# Side-chain swaps in a nanobody against a DUF4136 protein

The target is a DUF4136 domain-containing protein from an unclassified Wenzhouxiangella.

Target sequence: MYRCLAVILIATLTACGGTQVRPYGEHYSPTLPGEVEVFYSFPHEEHNKIGAVDVKRYKPGFSKPTVYDAVEKLQEAGAELGAHAVVVVDSQNIDDRVIRVTAEAIRWPD

Starting nanobody, numbered sequentially along the chain: QVQLVESGGGLVQVGGSLRLSCVVSGSVPSLGIMGWYRQAPGKRREMVADITLAGRTTYAGSVKGRFTISRDNAKKTSYLQMNNVKPEDTGVYYCRLRGLDDYWGQGTQVTVSS

The two are predicted to dock like this:
Amino acid sequence: MYRCLAVILIATLTACGGTQVRPYGEHYSPTLPGEVEVFYSFPHEEHNKIGAVDVKRYKPGFSKPTVYDAVEKLQEAGAELGAHAVVVVDSQNIDDRVIRVTAEAIRWPD
Amino acid sequence: QVQLVESGGGLVQVGGSLRLSCVVSGSVPSLGIMGWYRQAPGKRREMVADITLAGRTTYAGSVKGRFTISRDNAKKTSYLQMNNVKPEDTGVYYCRLRGLDDYWGQGTQVTVSS
């Protein structure tokens, strides 16, 4: 087990590229990335937290990446867990070209 | 420079129908929950309907069964179909997009006449 995958022992997730997903328990069928919503704060609507996502986004050029640059990676990671949405809980520019974003994956009740 | 532009408001007879549209213009990294709110003069703005990116809908009790929210994500548009309108449906209707950021339209007037 490598440190980049240490939290997710059972996951058959995409290889290292700075993306990690960690289910909290129950496994869900993947959702569609294009249908995964991205929020800065937990919605008021009732929801279930189903896992965590941790992504890194490299952006070439002269401007630092923002959370907006990581949206596609967040949607893809959330969809792999079966999320209906991901809620950003932290972001950090590692350097001038890389942002790390962590989020909670959630589902709407059935 | 994201804008939400409502259209389709106007005068409608009691018992009639009206369809509102809201187009998101500009670049957003992701659409979010689209919704419709309304405000009558002297009253608080209230939620009318919400629809998630995947199509899950929620309605205020006062409109349930009469109004239908829908969306076309390729067109970045939401629709509010208002059927069997009542005088109490009169007000300014605002669309809302809730995602990474929270956006509101400028509003469109709906007036129900007898």
């Amino acid at each position: 087990m490598y440190r980049c995958l240490a939290v997710i022992l059972i996951a058959t997730l995409t290889a290292c590229g700075g993306t990690q997903v960690r289910p909290y328990g129950e496994h869900y069928s993947p959702t569609l990335p294009g249908e995964v919503e991205v929020f800065y704060s937990f919605p008021h609507e009732e929801h279930n937290k189903i896992g965590a996502v941790d992504v890194k986004r490299y952006k070439p050029g002269f401007s630092k990446p923002t959370v907006y640059d990581a949206v596609e990676k967040l949607q893809e990671a959330g969809a792999e867990l079966g999320a209906h949405a991901v809620v950003v809980v932290d972001s950090q520019n590692i350097d001038d070209r890389v942002i790390r974003v962590t989020a909670e994956a959630i589902r709407w009740p059935d | 420079q994201v804008q939400l532009v409502e259209s389709g408001g106007g005068l409608v007879q009691v018992g009639g129908s009206l369809r509102l549209s809201c187009v998101v213009s500009g670049s957003v990294p992701s659409l979010g929950i689209m919704g419709w709110y309304r405000q009558a003069p002297g009253k608080r703005r209230e939620m009318v309907a919400d629809i998630t990116l995947a199509g899950r809908t929620t309605y205020a009790g006062s409109v349930k069964g009469r109004f239908t929210i829908s969306r076309d994500n390729a067109k970045k548009t939401s629709y509010l179909q208002m059927n069997n309108v009542k005088p109490e449906d009169t007000g300014v209707y605002y669309c809302r997009l809730r995602g990474l950021d929270d956006y509101w339209g400028q509003g469109t007037q709906v007036t129900v006449s007898s």

All structures and binding effects here are computed predictions, not experimental measurements.

## Trial 1: p.Thr52Pro

When p.Thr52Pro is applied, predicted binding weakens sharply. The binder's Thr52, in CDR2, rests against target Trp108, whereas the proline variant cannot be placed reliably. Proline restricts the backbone and may distort this loop.

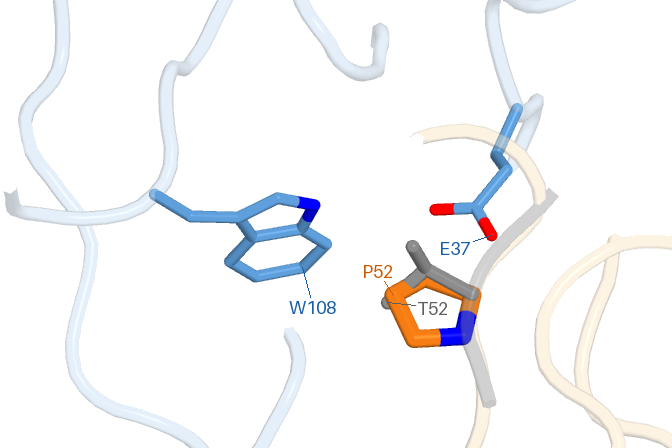
The p.Thr52Pro swap near target Glu37 and Trp108, with the old side chain gray, the new one orange and target residues blue. Each close-up shows one of several predicted models, with close polar atoms joined by dashes; the discussion ignores those that don't recur across predictions.

## Trial 2: p.Arg98Val

Relative to the working design, p.Arg98Val makes the predicted interaction much weaker. The binder's Arg98, in CDR3, forms a salt bridge with target Glu45. Short, uncharged valine cannot do this, which may explain why no dependable complex emerges.

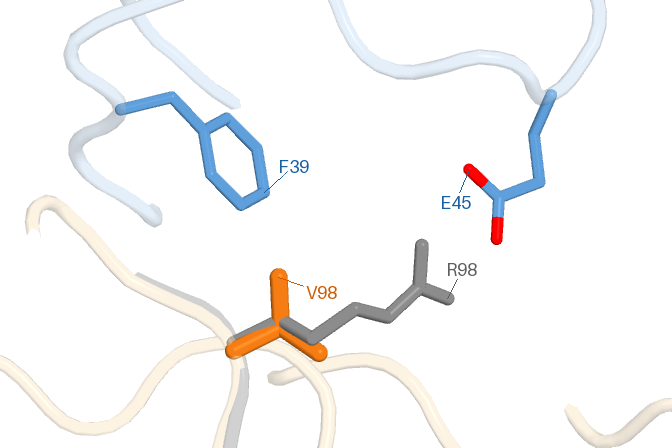
The p.Arg98Val variant laid onto the earlier design's pose, with target Phe39 and Glu45.

## Trial 3: p.Ser30Tyr/p.Leu53Arg

For p.Ser30Tyr/p.Leu53Arg, the computed verdict is a loss. In CDR1, tyrosine gives up serine's hydrogen bond to target Gln75. It instead bonds to the target's Glu37 and Val38 backbone and lies against Val38, Tyr68 and Val71. In CDR2, arginine keeps leucine's contacts with target Glu37 but loses Glu35.

Elsewhere, binder Ile33 gains target Glu37, but it and binder Thr52 lose Trp108, and binder Pro29 loses Val71. The larger side chains may shift the fit, though neither can be blamed alone.

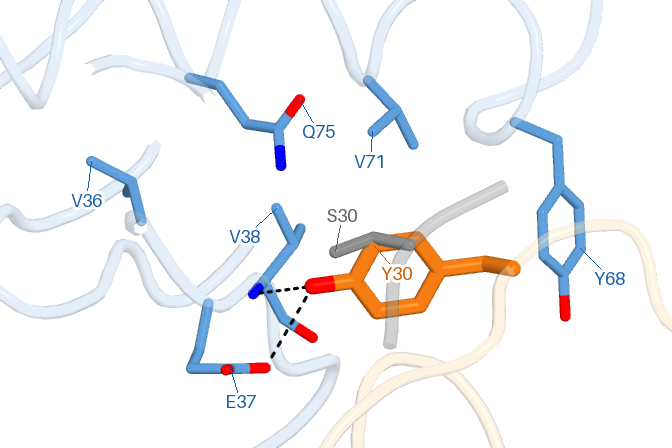
The p.Ser30Tyr swap with target Glu37, Val38, Tyr68, Val71 and Gln75.

## Trial 4: p.Leu100Met

The swap p.Leu100Met is predicted to make the nanobody a tighter binder. In CDR3, Leu100 forms a backbone-to-backbone hydrogen bond with target Val38 and nestles among Val38, Phe39, Tyr40, Val67 and Tyr68. Methionine keeps the bond and trades Phe39 for Val71. Its flexible, unbranched chain probably follows this hydrophobic surface better. This variant becomes the working design.

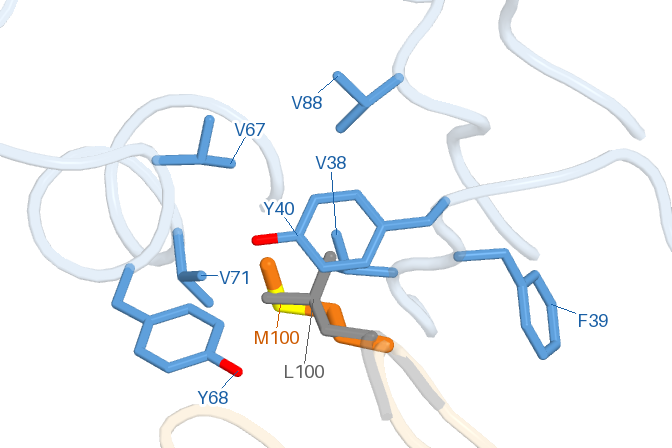
The p.Leu100Met swap among target Val38, Phe39, Tyr40, Val67, Tyr68 and Val71.

## Trial 5: p.Leu53His

For predicted binding, p.Leu53His is strongly detrimental. The binder's Leu53 lies against target Glu35 and Glu37, with a backbone hydrogen bond to Glu37. Histidine leaves the binding arrangement uncertain, perhaps because its rigid ring fits poorly here.

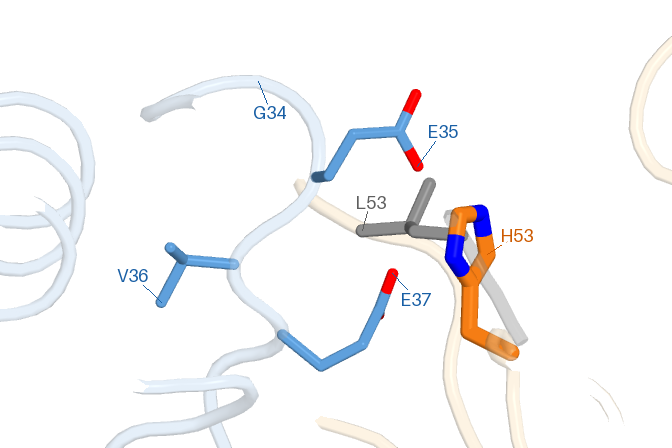
The p.Leu53His swap beside target Gly34, Glu35, Val36 and Glu37.

## Trial 6: p.Gly99Ser

With p.Gly99Ser, the hold on the target is expected to weaken greatly. The binder's Gly99, in CDR3, only grazes target Val38, Phe39 and Tyr40, yet serine yields no trustworthy complex. The loop may need glycine's small size or backbone freedom.

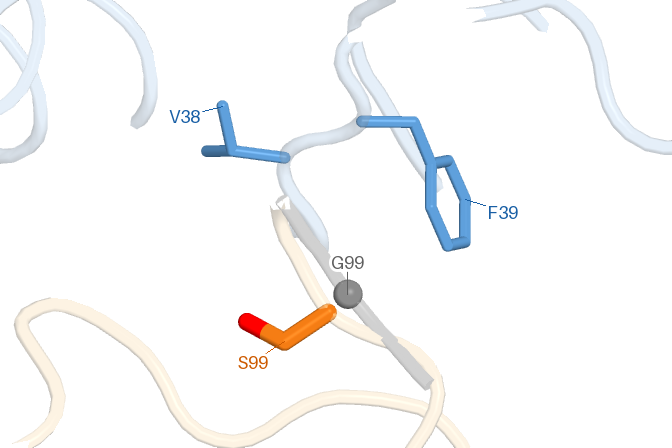
The p.Gly99Ser swap beside target Val38 and Phe39.

## Trial 7: p.Thr52Phe

Compared with the working design, p.Thr52Phe makes the modelled interaction stronger. The binder's Thr52 now just brushes target Glu37 and Trp108, while phenylalanine presses against both and reaches Glu45. Its broad ring plausibly fills space that threonine leaves empty. The swap joins Met100 in the working design.

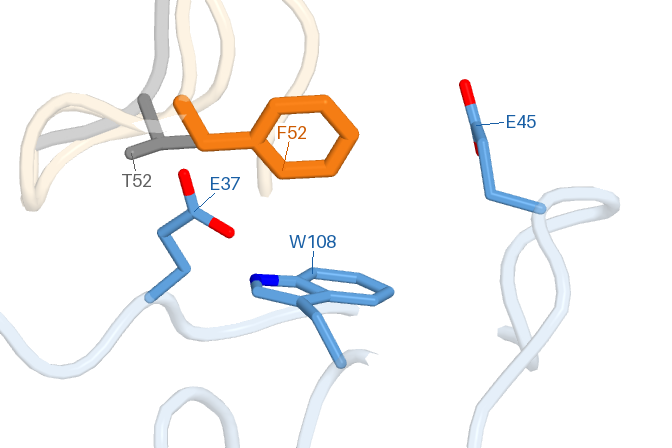
The p.Thr52Phe swap with target Glu37, Glu45 and Trp108.

## Trial 8: p.Phe52Leu

The predicted verdict on p.Phe52Leu is a large loss. The binder's Phe52 spans target Glu37, Glu45 and Trp108, but leucine gives no reliable placement. Hydrophobicity alone seems insufficient, and the flat aromatic shape may be what helps.

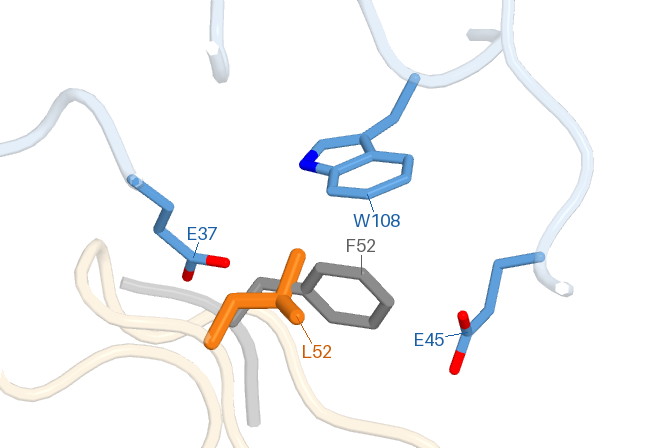
The p.Phe52Leu swap with target Glu37, Glu45 and Trp108.

## Trial 9: p.Met100Trp

In the prediction, p.Met100Trp makes the nanobody a much looser binder. Its Met100 fits among target Val38, Tyr40, Val67, Tyr68 and Val71, whereas the tryptophan variant finds no convincing position. The double ring is probably too bulky or rigid.

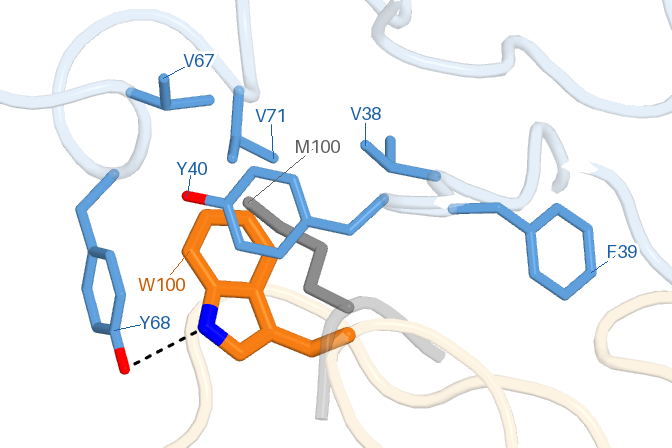
The p.Met100Trp swap among target Val38, Tyr40, Val67, Tyr68 and Val71.

## Trial 10: p.Ile33Trp

For binding, p.Ile33Trp is computed to be very harmful. The binder's Ile33, in CDR1, makes a hydrophobic contact with target Phe39. With tryptophan, the complex cannot be modelled confidently, suggesting little room for a large ring.

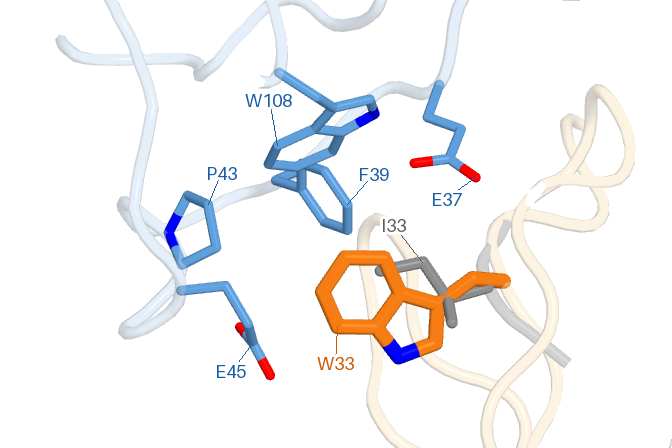
The p.Ile33Trp swap near target Glu37, Phe39, Glu45 and Trp108.

## Trial 11: p.Ile33Phe/p.Asp50Tyr

When p.Ile33Phe/p.Asp50Tyr is applied, binding should weaken sharply in the model. The binder's Ile33 touches target Phe39, and its Asp50, in CDR2, sits near the like-charged target Glu45. Tyrosine removes that charge, yet no dependable complex results. Crowding is plausible, but either ring could be responsible.

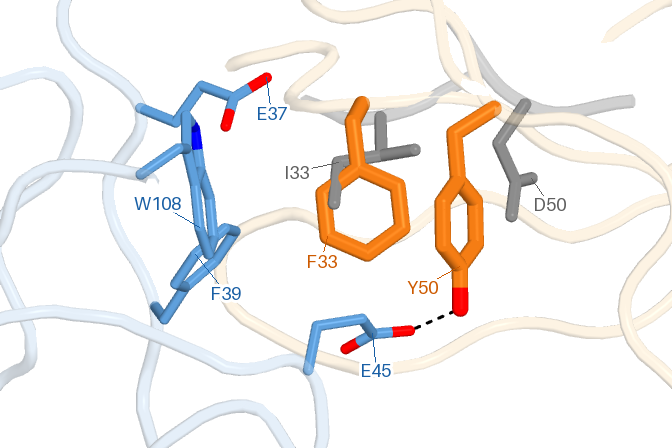
The p.Ile33Phe/p.Asp50Tyr swaps near target Glu37, Phe39, Glu45 and Trp108.

## Trial 12: p.Pro29Phe

Relative to the working design, p.Pro29Phe weakens the predicted interaction. The binder's Pro29, in CDR1, leans on target Tyr68 and Val71, while phenylalanine keeps only Tyr68. The lost contact, or the loss of proline's hold on loop shape, may be the cost.

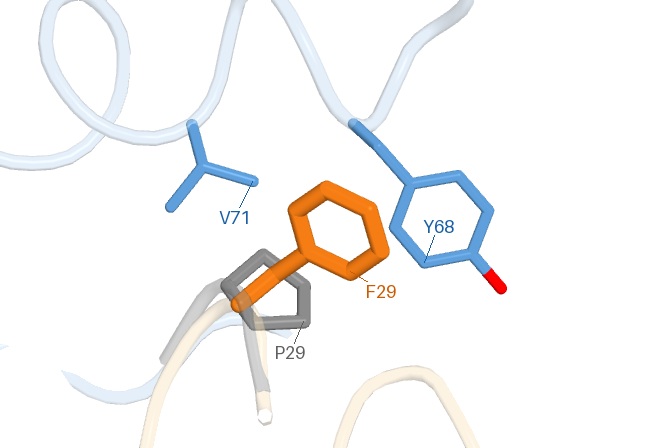
The p.Pro29Phe swap beside target Tyr68 and Val71.

## Trial 13: p.Asp101Trp

For p.Asp101Trp, the computed verdict is roughly neutral. The binder's Asp101, in CDR3, hydrogen-bonds to target Tyr68. Tryptophan also bonds there and adds contact with Tyr40, but that brings no clear benefit. The working design keeps aspartate.

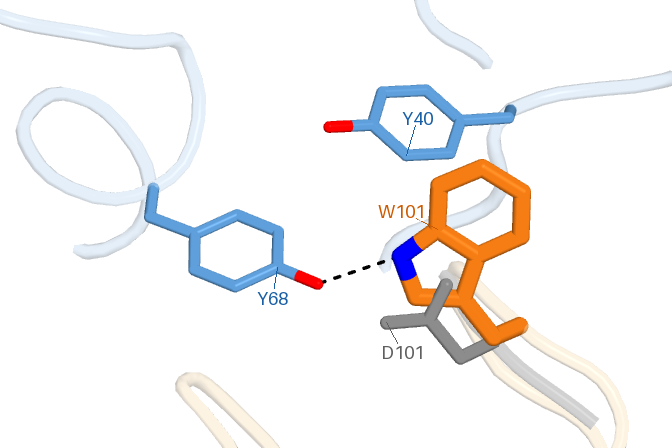
The p.Asp101Trp swap beside target Tyr40 and Tyr68.

## Trial 14: p.Ala54Asp/p.Gly99Arg

Together, p.Ala54Asp/p.Gly99Arg are expected to make a far looser binder. The binder's Ala54, in CDR2, touches target Glu35, and its Gly99 skims target Val38, Phe39 and Tyr40. The variant has no credible placement. Aspartate may repel Glu35 and arginine may crowd CDR3, but their effects cannot be separated.

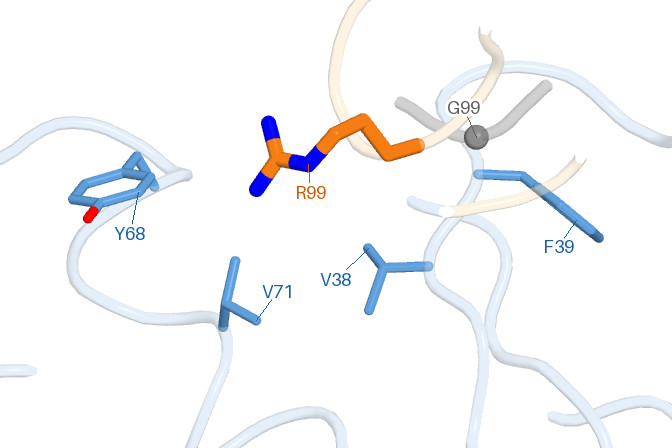
The p.Gly99Arg swap near target Val38, Phe39, Tyr68 and Val71.

## Trial 15: p.Gly99Thr

For modelled binding, p.Gly99Thr is detrimental. Threonine retains glycine's faint contact with target Val38 and Phe39 but loses Tyr40. Glycine again seems preferred, although the contacts do not explain why threonine does less harm than the smaller serine.

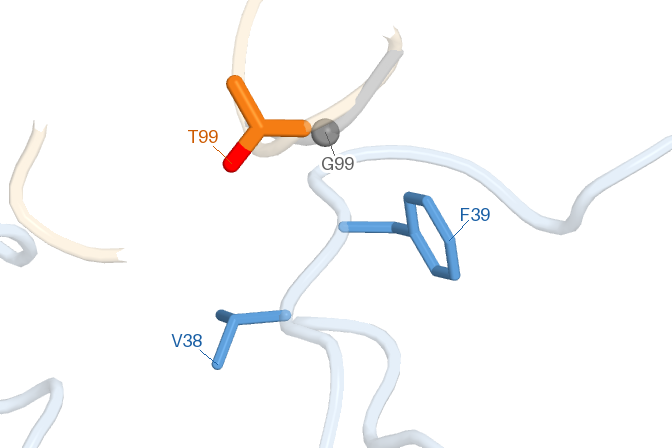
The p.Gly99Thr swap beside target Val38 and Phe39.

## Trial 16: p.Leu53Ala/p.Asp101Gln

With p.Leu53Ala/p.Asp101Gln, binding is predicted to strengthen. Alanine preserves leucine's contacts with target Glu35 and Glu37, including the backbone hydrogen bond, and glutamine preserves aspartate's bond to target Tyr68. These unchanged contacts do not explain the gain. Less bulk at 53 or less negative charge near an acidic surface may help, but neither swap is tested alone. Both enter the working design.

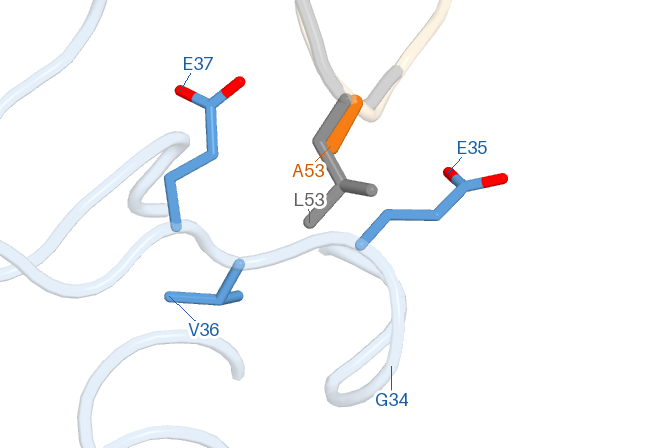
The p.Leu53Ala swap beside target Gly34, Glu35, Val36 and Glu37.

## Trial 17: p.Ile33Pro/p.Arg98Gln

Against the working design, p.Ile33Pro/p.Arg98Gln makes the computed interaction far weaker. The binder's Ile33 meets target Phe39 and its Arg98 pairs with target Glu45, but the variant cannot be positioned with confidence. Glutamine, like valine earlier, cannot form the salt bridge, though proline may also disturb the backbone.

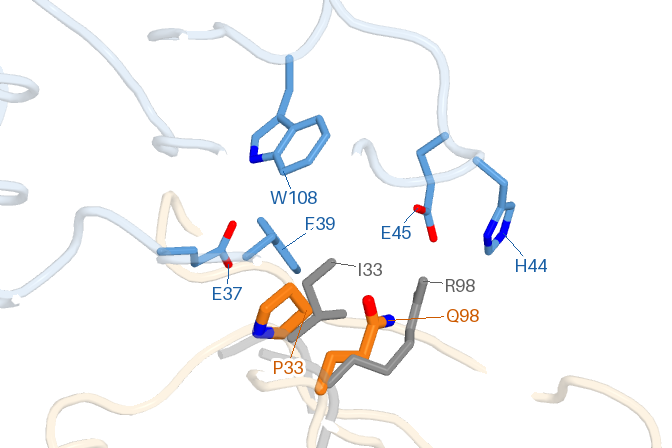
The p.Ile33Pro/p.Arg98Gln variant laid onto the earlier design's pose, with target Glu37, Phe39, Glu45 and Trp108.

## Trial 18: p.Met100Phe

The predicted verdict on p.Met100Phe is a large loss. Phenylalanine keeps methionine's backbone bond to target Val38 and touches the same Val38, Tyr40, Val67, Tyr68 and Val71, so the contacts do not account for the drop. Together with tryptophan's result, this suggests that rigid rings suit the site poorly.

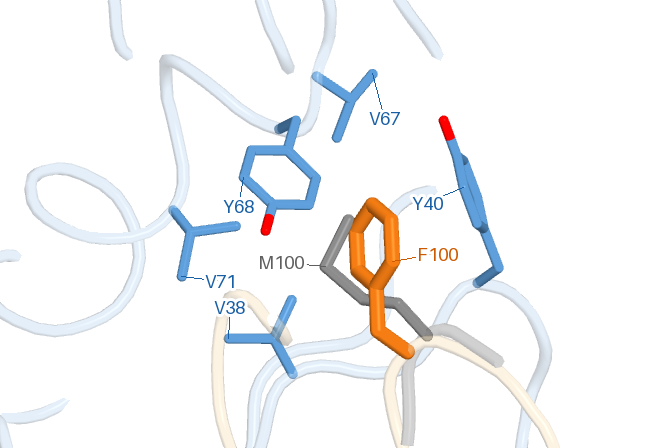
The p.Met100Phe swap among target Val38, Tyr40, Val67, Tyr68 and Val71.

## The resulting design

The best design, from trial 16, carries p.Thr52Phe/p.Leu53Ala/p.Leu100Met/p.Asp101Gln. It is predicted to bind far better than the starting nanobody, with a confidently modelled interface.

Final sequence: QVQLVESGGGLVQVGGSLRLSCVVSGSVPSLGIMGWYRQAPGKRREMVADIFAAGRTTYAGSVKGRFTISRDNAKKTSYLQMNNVKPEDTGVYYCRLRGMQDYWGQGTQVTVSS

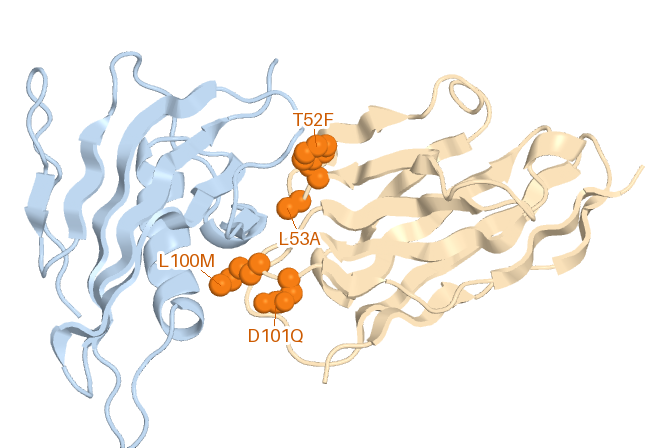
The whole final complex, with the target pale blue, the binder pale orange and side chains that differ from the start as orange spheres.

## What this target wants

In the binder's CDR3, the predictions favor positively charged Arg98 opposite target Glu45, glycine at 99, and flexible, hydrophobic Met100 against target Val38, Tyr40, Val67, Tyr68 and Val71. Every residue tried at binder position 101 hydrogen-bonds to target Tyr68, and glutamine is the one retained.

In CDR2, they favor aromatic Phe52 against target Glu37, Glu45 and Trp108. Alanine suffices at binder position 53, whose backbone bonds to target Glu37, although its benefit appears only alongside Gln101. In CDR1, compact Pro29 and Ile33 suit target Tyr68 and Phe39, respectively.

The predictions argue against removing the binder's charge at 98, adding a side chain at 99, using proline or leucine at 52, or placing aromatic rings at 29, 33, 53 or 100. Added bulk appears worthwhile only where there is a gap to fill.